Fitting a minibinder to an azoreductase surface

How does a helical binder hold a surface made largely of loops, where exposed backbone and small nonpolar side chains lie among charged groups? This site on bacterial FMN-dependent NADH-azoreductase poses that problem. Every structure and binding outcome here is computed, and none comes from measurement.

Target sequence: MNLLSIDVSPRGERSRSRRVAAHLVHNLAALHGATVVRRDLAQDPPPHLDATFLDAYSTVPQERTAQQNTALQYSDTLVDEFLAADTIVISTPMWNFNVPSTLKSWIDHIVRLGRTVNTTAGGFEGLVAAKKMYVVIASGDTYSHGPLALYDAVTPSLRAAFSFISLHDLEFIRVEGTNQPRTRDSAVTDAITGIDQRLRRQGAESPAPAPA

Starting minibinder: SAAREREYRRAAVRNFIYWLIKLFKRGKLPEALADFAEKGDNEEKAKMAEELFKKAKGGDIDAVLDEMSDEELALFKEIFREFNKSYTEWRRR

Computed backbone of the complex, before any changes:
Amino acid sequence: MNLLSIDVSPRGERSRSRRVAAHLVHNLAALHGATVVRRDLAQDPPPHLDATFLDAYSTVPQERTAQQNTALQYSDTLVDEFLAADTIVISTPMWNFNVPSTLKSWIDHIVRLGRTVNTTAGGFEGLVAAKKMYVVIASGDTYSHGPLALYDAVTPSLRAAFSFISLHDLEFIRVEGTNQPRTRDSAVTDAITGIDQRLRRQGAESPAPAPA
Amino acid sequence: SAAREREYRRAAVRNFIYWLIKLFKRGKLPEALADFAEKGDNEEKAKMAEELFKKAKGGDIDAVLDEMSDEELALFKEIFREFNKSYTEWRRR
């Protein structure tokens, strides 16, 4: 298994999303035997797209200048990591109802004409081979259900972006109520318990080891 | 344009070849092709995908792609789409 682990929170080891995702990554690696590639968007934030990037992006590869190819090199690194993965684990807080800007910038770099999506006569066609994505979302309140559910812009934004590139197998793992007195002390433990239950069921369906 | 359409088909088939090679390195390719062959009427398409893998496993994916006609690229792009759908159903658990 090639596992891409993307961390977003700037809080390091204190981050609830990072702690839950670290547990998931550790157990997926133990269960399936994984090579783990790590991408820390807080320590290495992707640059924002600019006009030079967009001109290069919209030019077919054989028509690009050397400068345009250089402008795409960072994005090509992220796309290569993404395409190489069988499983992706993203850990993110919810900030202002949506993903943090560093995660949005990462998404902007991996949605690429001629790599992850193509144009067609009728629109667009995603190019990403089937893979599993886990997204661990930490939020101060509860957004999976109840009165605040309509305020969640994280899950619809991620579903839209990844469906566009033909990645449909998303599983959201919520670490909710982290700022609420009743739930803040159990939020991480409850999420971890849910992961453990999920992986016990998945263990009966484990793939065969890679040949020597 | 015709050049642009060829380049987009080439990109799709490149991703397919890369994925077939990854499935092989993980020991999953025989199972995945067998499952695809058994679902619907895909036996010939599974055989074509295996032949494409055998051509490309030597590591020069660009050389394999450069030798393909526009018709072959279009055909393998459709096989990729169908195989990707079939594999997603097989592996979603």

The binder meets the target through its first and fifth helices. Each design adds substitutions to the incumbent, the best binder so far, and is compared with it. Substitutions carry forward only when their design becomes the incumbent.

Binder Lys22, in the first helix, hydrogen-bonds to the backbone of target Leu83 and Ala84, while binder Lys28 has no steady contact. Does p.Lys22Trp/p.Lys28Val leave binding intact? No, it impairs predicted binding. No reliable pose emerges, but tryptophan probably cannot reproduce the bonds of lysine's flexible amino tip.

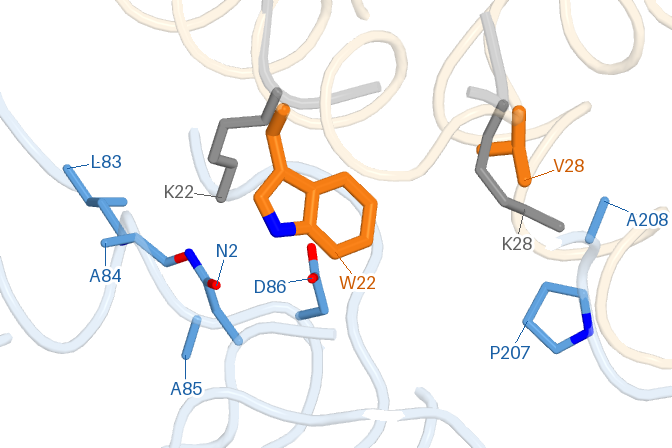
The p.Lys22Trp/p.Lys28Val variant is laid onto the earlier pose, with old side chains gray, new ones orange and target residues, including Leu83, Ala84 and Asp86, blue. Here and below, any dashes link polar atoms that lie close in one sampled model; some don't hold up in repeat predictions, and the text doesn't count them.

Binder Phe24 makes no lasting target contact, and binder Thr88, in the fifth helix, grazes target Ala130. Assess p.Phe24Met/p.Thr88Met: does it damage binding? It doesn't; modelled binding is stable, and the incumbent stays. Met88 rests against target Ala130 and Asp169, but the added contact brings no evident net gain.

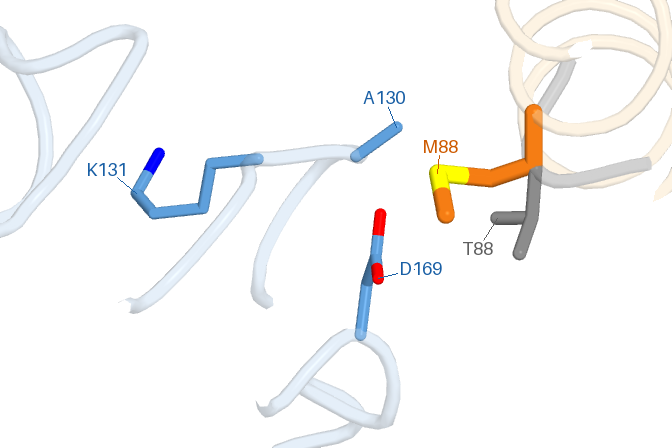
Binder p.Thr88Met appears with target Ala130, Lys131 and Asp169.

Binder Tyr8 lies against target Gly114 and Asn118, with a backbone hydrogen bond to the latter. Farther along the helix, Lys22 bonds to target backbone and Arg26 forms a salt bridge with target Asp86. Would p.Tyr8Glu/p.Lys22Thr/p.Arg26Lys bind better or worse than the incumbent? Worse, by prediction. Its placement is uncertain; losing the ring or shortening residue 22 could each contribute.

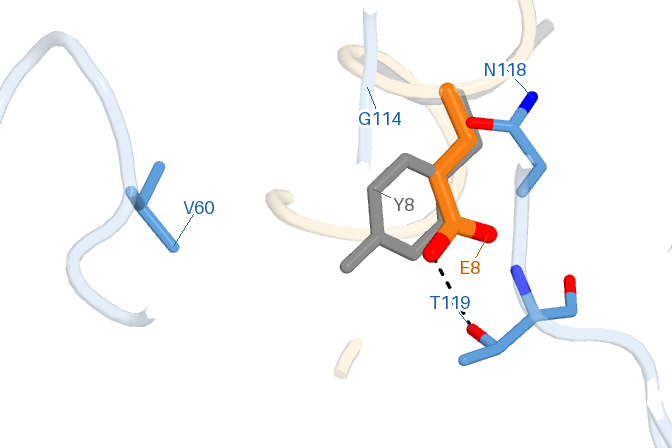
Binder p.Tyr8Glu appears with target Val60, Gly114, Asn118 and Thr119.

Binder Glu7 touches target Pro61. In the fifth helix, Lys77 pairs with target Glu125, and Asn84 hydrogen-bonds to the backbone of target Val128 and Ala130. Could p.Glu7Asn/p.Lys77Asn/p.Asn84Phe cost the binder some grip? Yes, the computed grip loosens. The new contacts are unresolved, but phenylalanine cannot make those side-chain hydrogen bonds and Asn77 has no charge, both plausible costs.

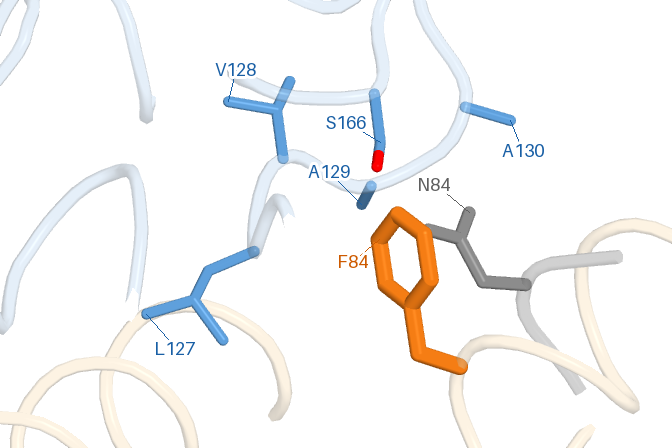
Binder p.Asn84Phe is shown beside target Val128, Ala129 and Ala130.

Binder Phe80 covers target Leu127 and Ala129. Near the binder's end, Arg91 has no steady partner and Arg93 brushes target Glu205. Does p.Phe80Val/p.Arg91Leu/p.Arg93Lys leave binding intact? No, it is predicted to impair binding. With no dependable pose, one can only infer that valine may be too short to cover the nonpolar patch.

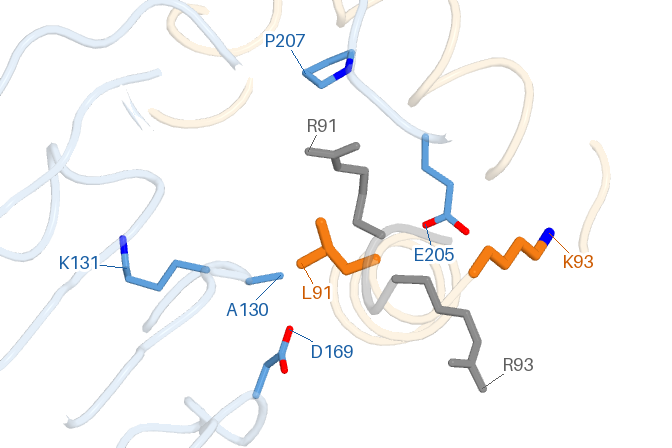
Binder p.Arg91Leu/p.Arg93Lys is overlaid on the earlier pose near target Lys131, Asp169 and Glu205.

In the first helix, Ala3 and Lys25 lack steady contacts, while Glu7 meets target Pro61. Does p.Ala3Thr/p.Glu7Ser/p.Lys25Val damage binding? It does; expected binding suffers. The complex is poorly defined, so contacts offer little explanation. All three new residues favor helices less than those they replace, which may matter.

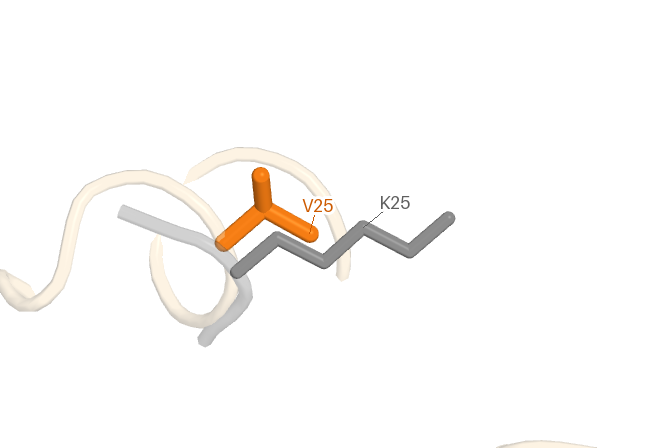
Binder p.Lys25Val is overlaid on the earlier pose, with no target residue near enough to draw.

Binder Arg4 leans on target Val60, and binder Arg26 forms its salt bridge with target Asp86. Would p.Arg4Leu/p.Arg26Gln bind better or worse than the incumbent? Better, by prediction, and it becomes the incumbent. Leu4 only grazes Val60, Gln26 hydrogen-bonds to Asp86, and binder Glu7 gains contact with target Gln62. A neutral amide apparently suffices beside this carboxylate, though neither substitution can be credited alone.

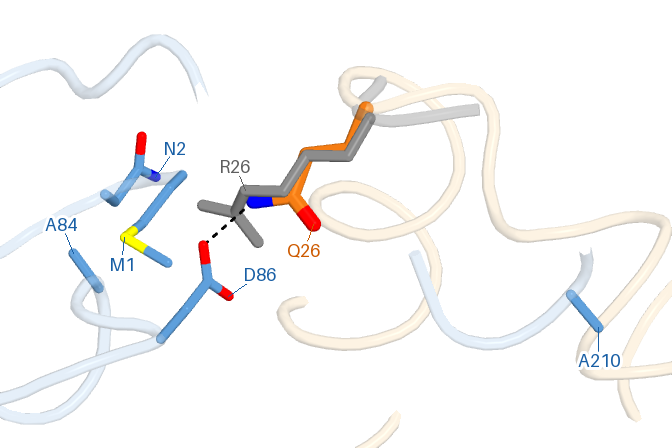
Binder p.Arg26Gln appears with target Asn2, Ala84 and Asp86.

Binder Lys77 pairs with target Glu125, and binder Phe80 sits on target Leu127 and Ala129. Could p.Lys77Glu/p.Phe80Ile cost some grip? Yes, the predicted grip loosens greatly. The binder finds no convincing placement. Glu77 would face a like charge, and isoleucine probably covers the patch less well than a ring.

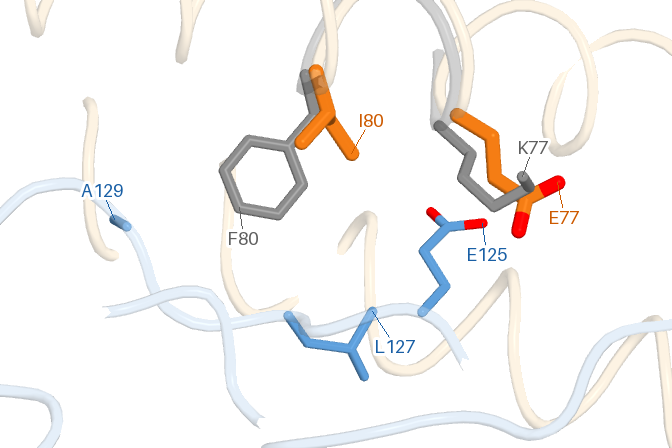
Binder p.Lys77Glu/p.Phe80Ile is laid onto the earlier pose beside target Glu125, Leu127 and Ala129.

Binder Trp19 lies over target Ala129 and Ala130, binder Trp90 meets target Pro211, and binder Arg92 skims target His168 and Asp169. Does p.Trp19Ile/p.Trp90Phe/p.Arg92His leave binding intact? No, it severely impairs modelled binding. No trustworthy contacts can be read. Shrinking both tryptophans may remove surface needed at the interface or within the binder's fold.

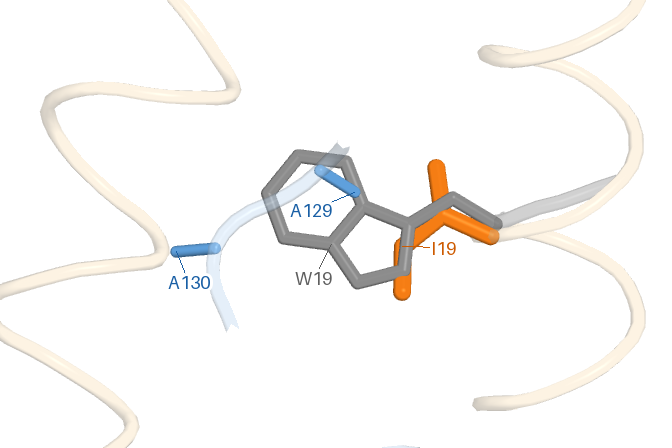
Binder p.Trp19Ile appears with target Ala129 and Ala130.

Binder Glu7 now hydrogen-bonds to target Gln62, while binder Asn84 still holds the backbone of target Val128 and Ala130. Assess p.Glu7Arg/p.Asn84Ser: does it damage binding? It does; predicted binding suffers badly. The pose is unsettled. Serine may be too short to bridge both backbone sites, and the charge reversal may add a cost.

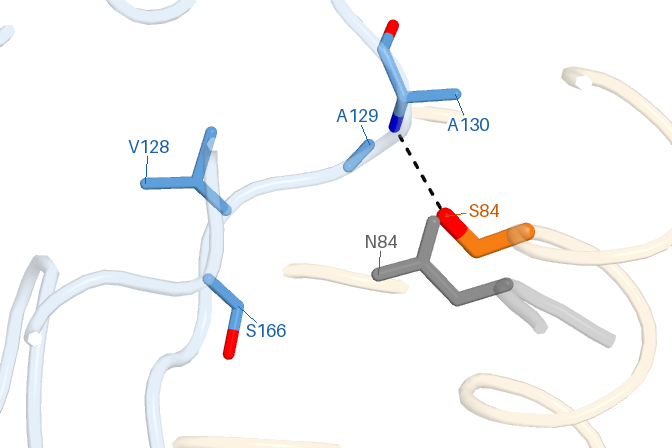
Binder p.Asn84Ser appears with target Val128, Ala129, Ala130 and Ser166.

Binder Glu7 again starts against target Gln62, with binder Thr88 just reaching target Ala130. Would p.Glu7Trp/p.Thr88Ser bind better or worse than the incumbent? Better, as computed, and both substitutions carry forward. Trp7 spreads across target Thr59, Val60, Pro61, Leu113 and Gly114, while Ser88 keeps the same faint contact. A broad ring joining two stretches of target is the likelier cause, although it is never tested alone.

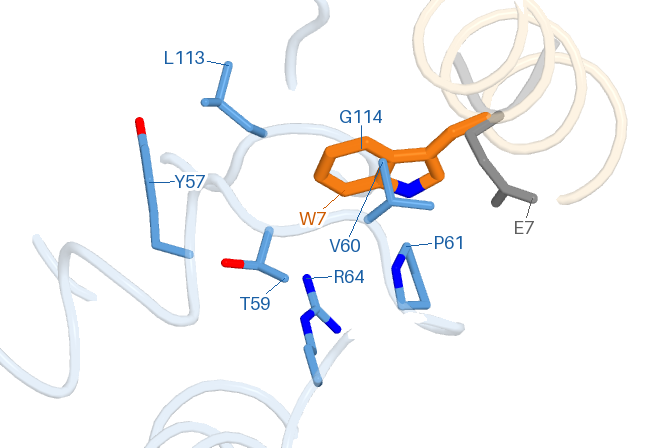
Binder p.Glu7Trp is shown among target Thr59, Val60, Pro61, Leu113 and Gly114.

Binder Phe80 rests on target Leu127 and Ala129, and its neighbor Arg81 forms a salt bridge with target Glu125. Could p.Phe80Leu/p.Arg81Ala cost some grip? Yes, the modelled grip loosens sharply. No clear arrangement emerges. As with valine and isoleucine, nonpolar character alone may not replace the ring, but the loss of Arg81 confounds that reading.

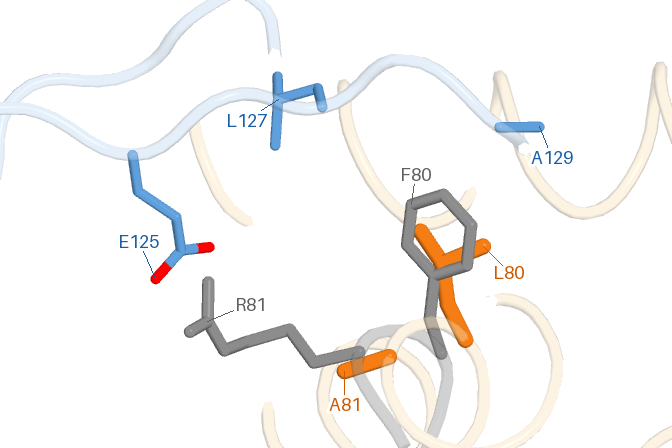
Binder p.Phe80Leu/p.Arg81Ala appears with target Glu125, Leu127 and Ala129.

Binder Phe80 and Asn84 both engage the target loop from Leu127 to Ala130, whereas binder Arg93 now has no steady contact. Does p.Phe80Trp/p.Asn84Leu/p.Arg93Tyr leave binding intact? No, predicted binding is far weaker. The geometry is uncertain, but leucine lacks the hydrogen-bonding amide, and tryptophan may be too bulky here.

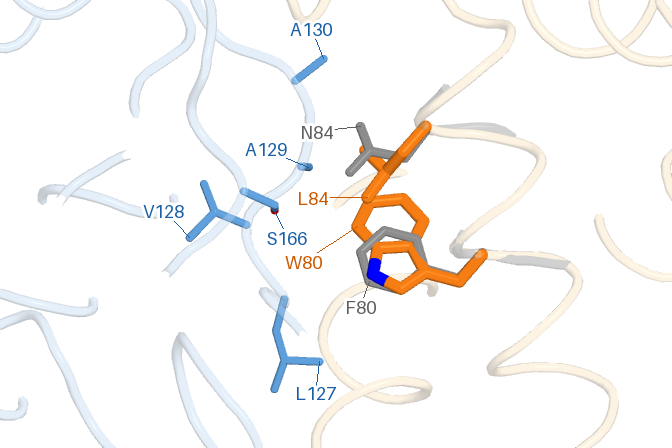
Binder p.Phe80Trp/p.Asn84Leu is overlaid on the earlier pose beside target Leu127 through Ala130.

Binder Lys22 bonds to the backbone of target Leu83 and Ala84 and pairs with target Asp86, though it sits near the like charge of target Lys131. Binder Asn84 bonds to the backbone of target Val128 and Ala130. Does p.Lys22Leu/p.Asn84Ala damage binding? It does; computed binding suffers heavily. Leu22 lies against target Asn2, Ala84 and Asp86, binder Asn15 gains contact with target Leu83, and binder Ala84 has no steady partner. The new packing apparently cannot repay the polar bonds lost at the two positions.

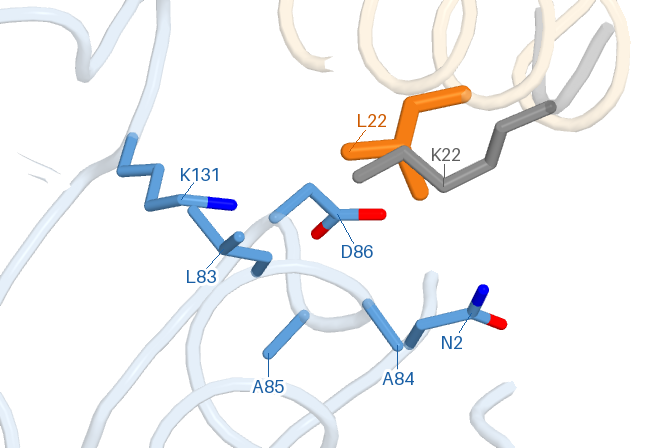
Binder p.Lys22Leu appears with target Asn2, Leu83, Ala84, Asp86 and Lys131.

In the fifth helix, Asp70 has no steady contact, Arg81 pairs with target Glu125, and Arg92 brushes target Asp169. Would p.Asp70Pro/p.Arg81Leu/p.Arg92Met bind better or worse than the incumbent? Better, by prediction, and it takes over. Pro70 remains unengaged, Leu81 skims target Glu125 and Gly126, and Met92 still only brushes Asp169. Binder Lys22 settles against target Asp86, while binder Phe80 loses contact with target Ala129. These contacts do not explain the gain, but they suggest that the Arg81 salt bridge is dispensable.

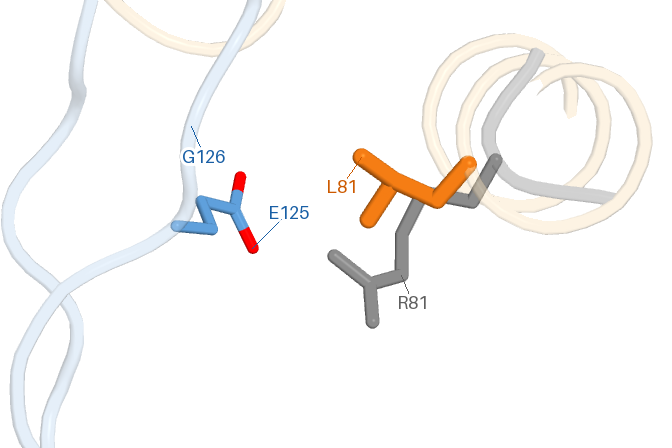
Binder p.Arg81Leu appears with target Glu125 and Gly126.

This last design is the best overall, carrying p.Arg4Leu/p.Glu7Trp/p.Arg26Gln/p.Asp70Pro/p.Arg81Leu/p.Thr88Ser/p.Arg92Met. It is predicted to bind far better than the starting binder, with a confidently modelled interface.

Final sequence: SAALERWYRRAAVRNFIYWLIKLFKQGKLPEALADFAEKGDNEEKAKMAEELFKKAKGGDIDAVLDEMSPEELALFKEIFLEFNKSYSEWRMR

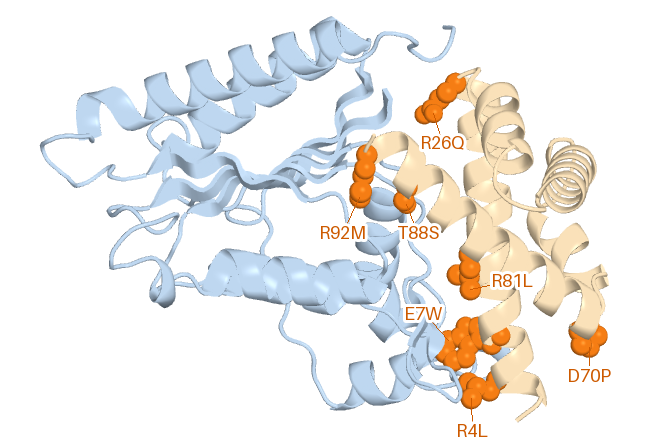
The whole final complex shows the target in pale blue and the binder in pale orange, with side chains that differ from the start as orange spheres.

For this target, the predictions favor aromatic rings over the loops, combined with polar side chains that reach exposed backbone. On the binder's first helix, that means Trp7 against target residues 58 to 61, Leu113 and Gly114; Tyr8 beside target Asn118 and Thr119; and Trp19 over target Ala129 and Ala130. Binder Asn15 bonds to the backbone of target Arg115 and Leu127, binder Lys22 to that of target residues 83 to 85, and both Lys22 and Gln26 engage target Asp86.

On the fifth helix, they favor a positive Lys77 opposite target Glu125, Phe80 on target Leu127, and the Asn84 amide bridging target Val128 and Ala130. Binder Tyr87 adds packing on target Ala130, and binder Arg91 a salt bridge to target Asp169. The predictions discourage replacing binder Lys22, Phe80 or Asn84, shrinking Tyr8 or Trp19, and removing the positive charge at 77, whereas the arginines at 26 and 81 can go. Because every design changes several residues, the warnings are firmest at 22, 80 and 84, where varied replacements repeatedly accompany weaker predicted binding.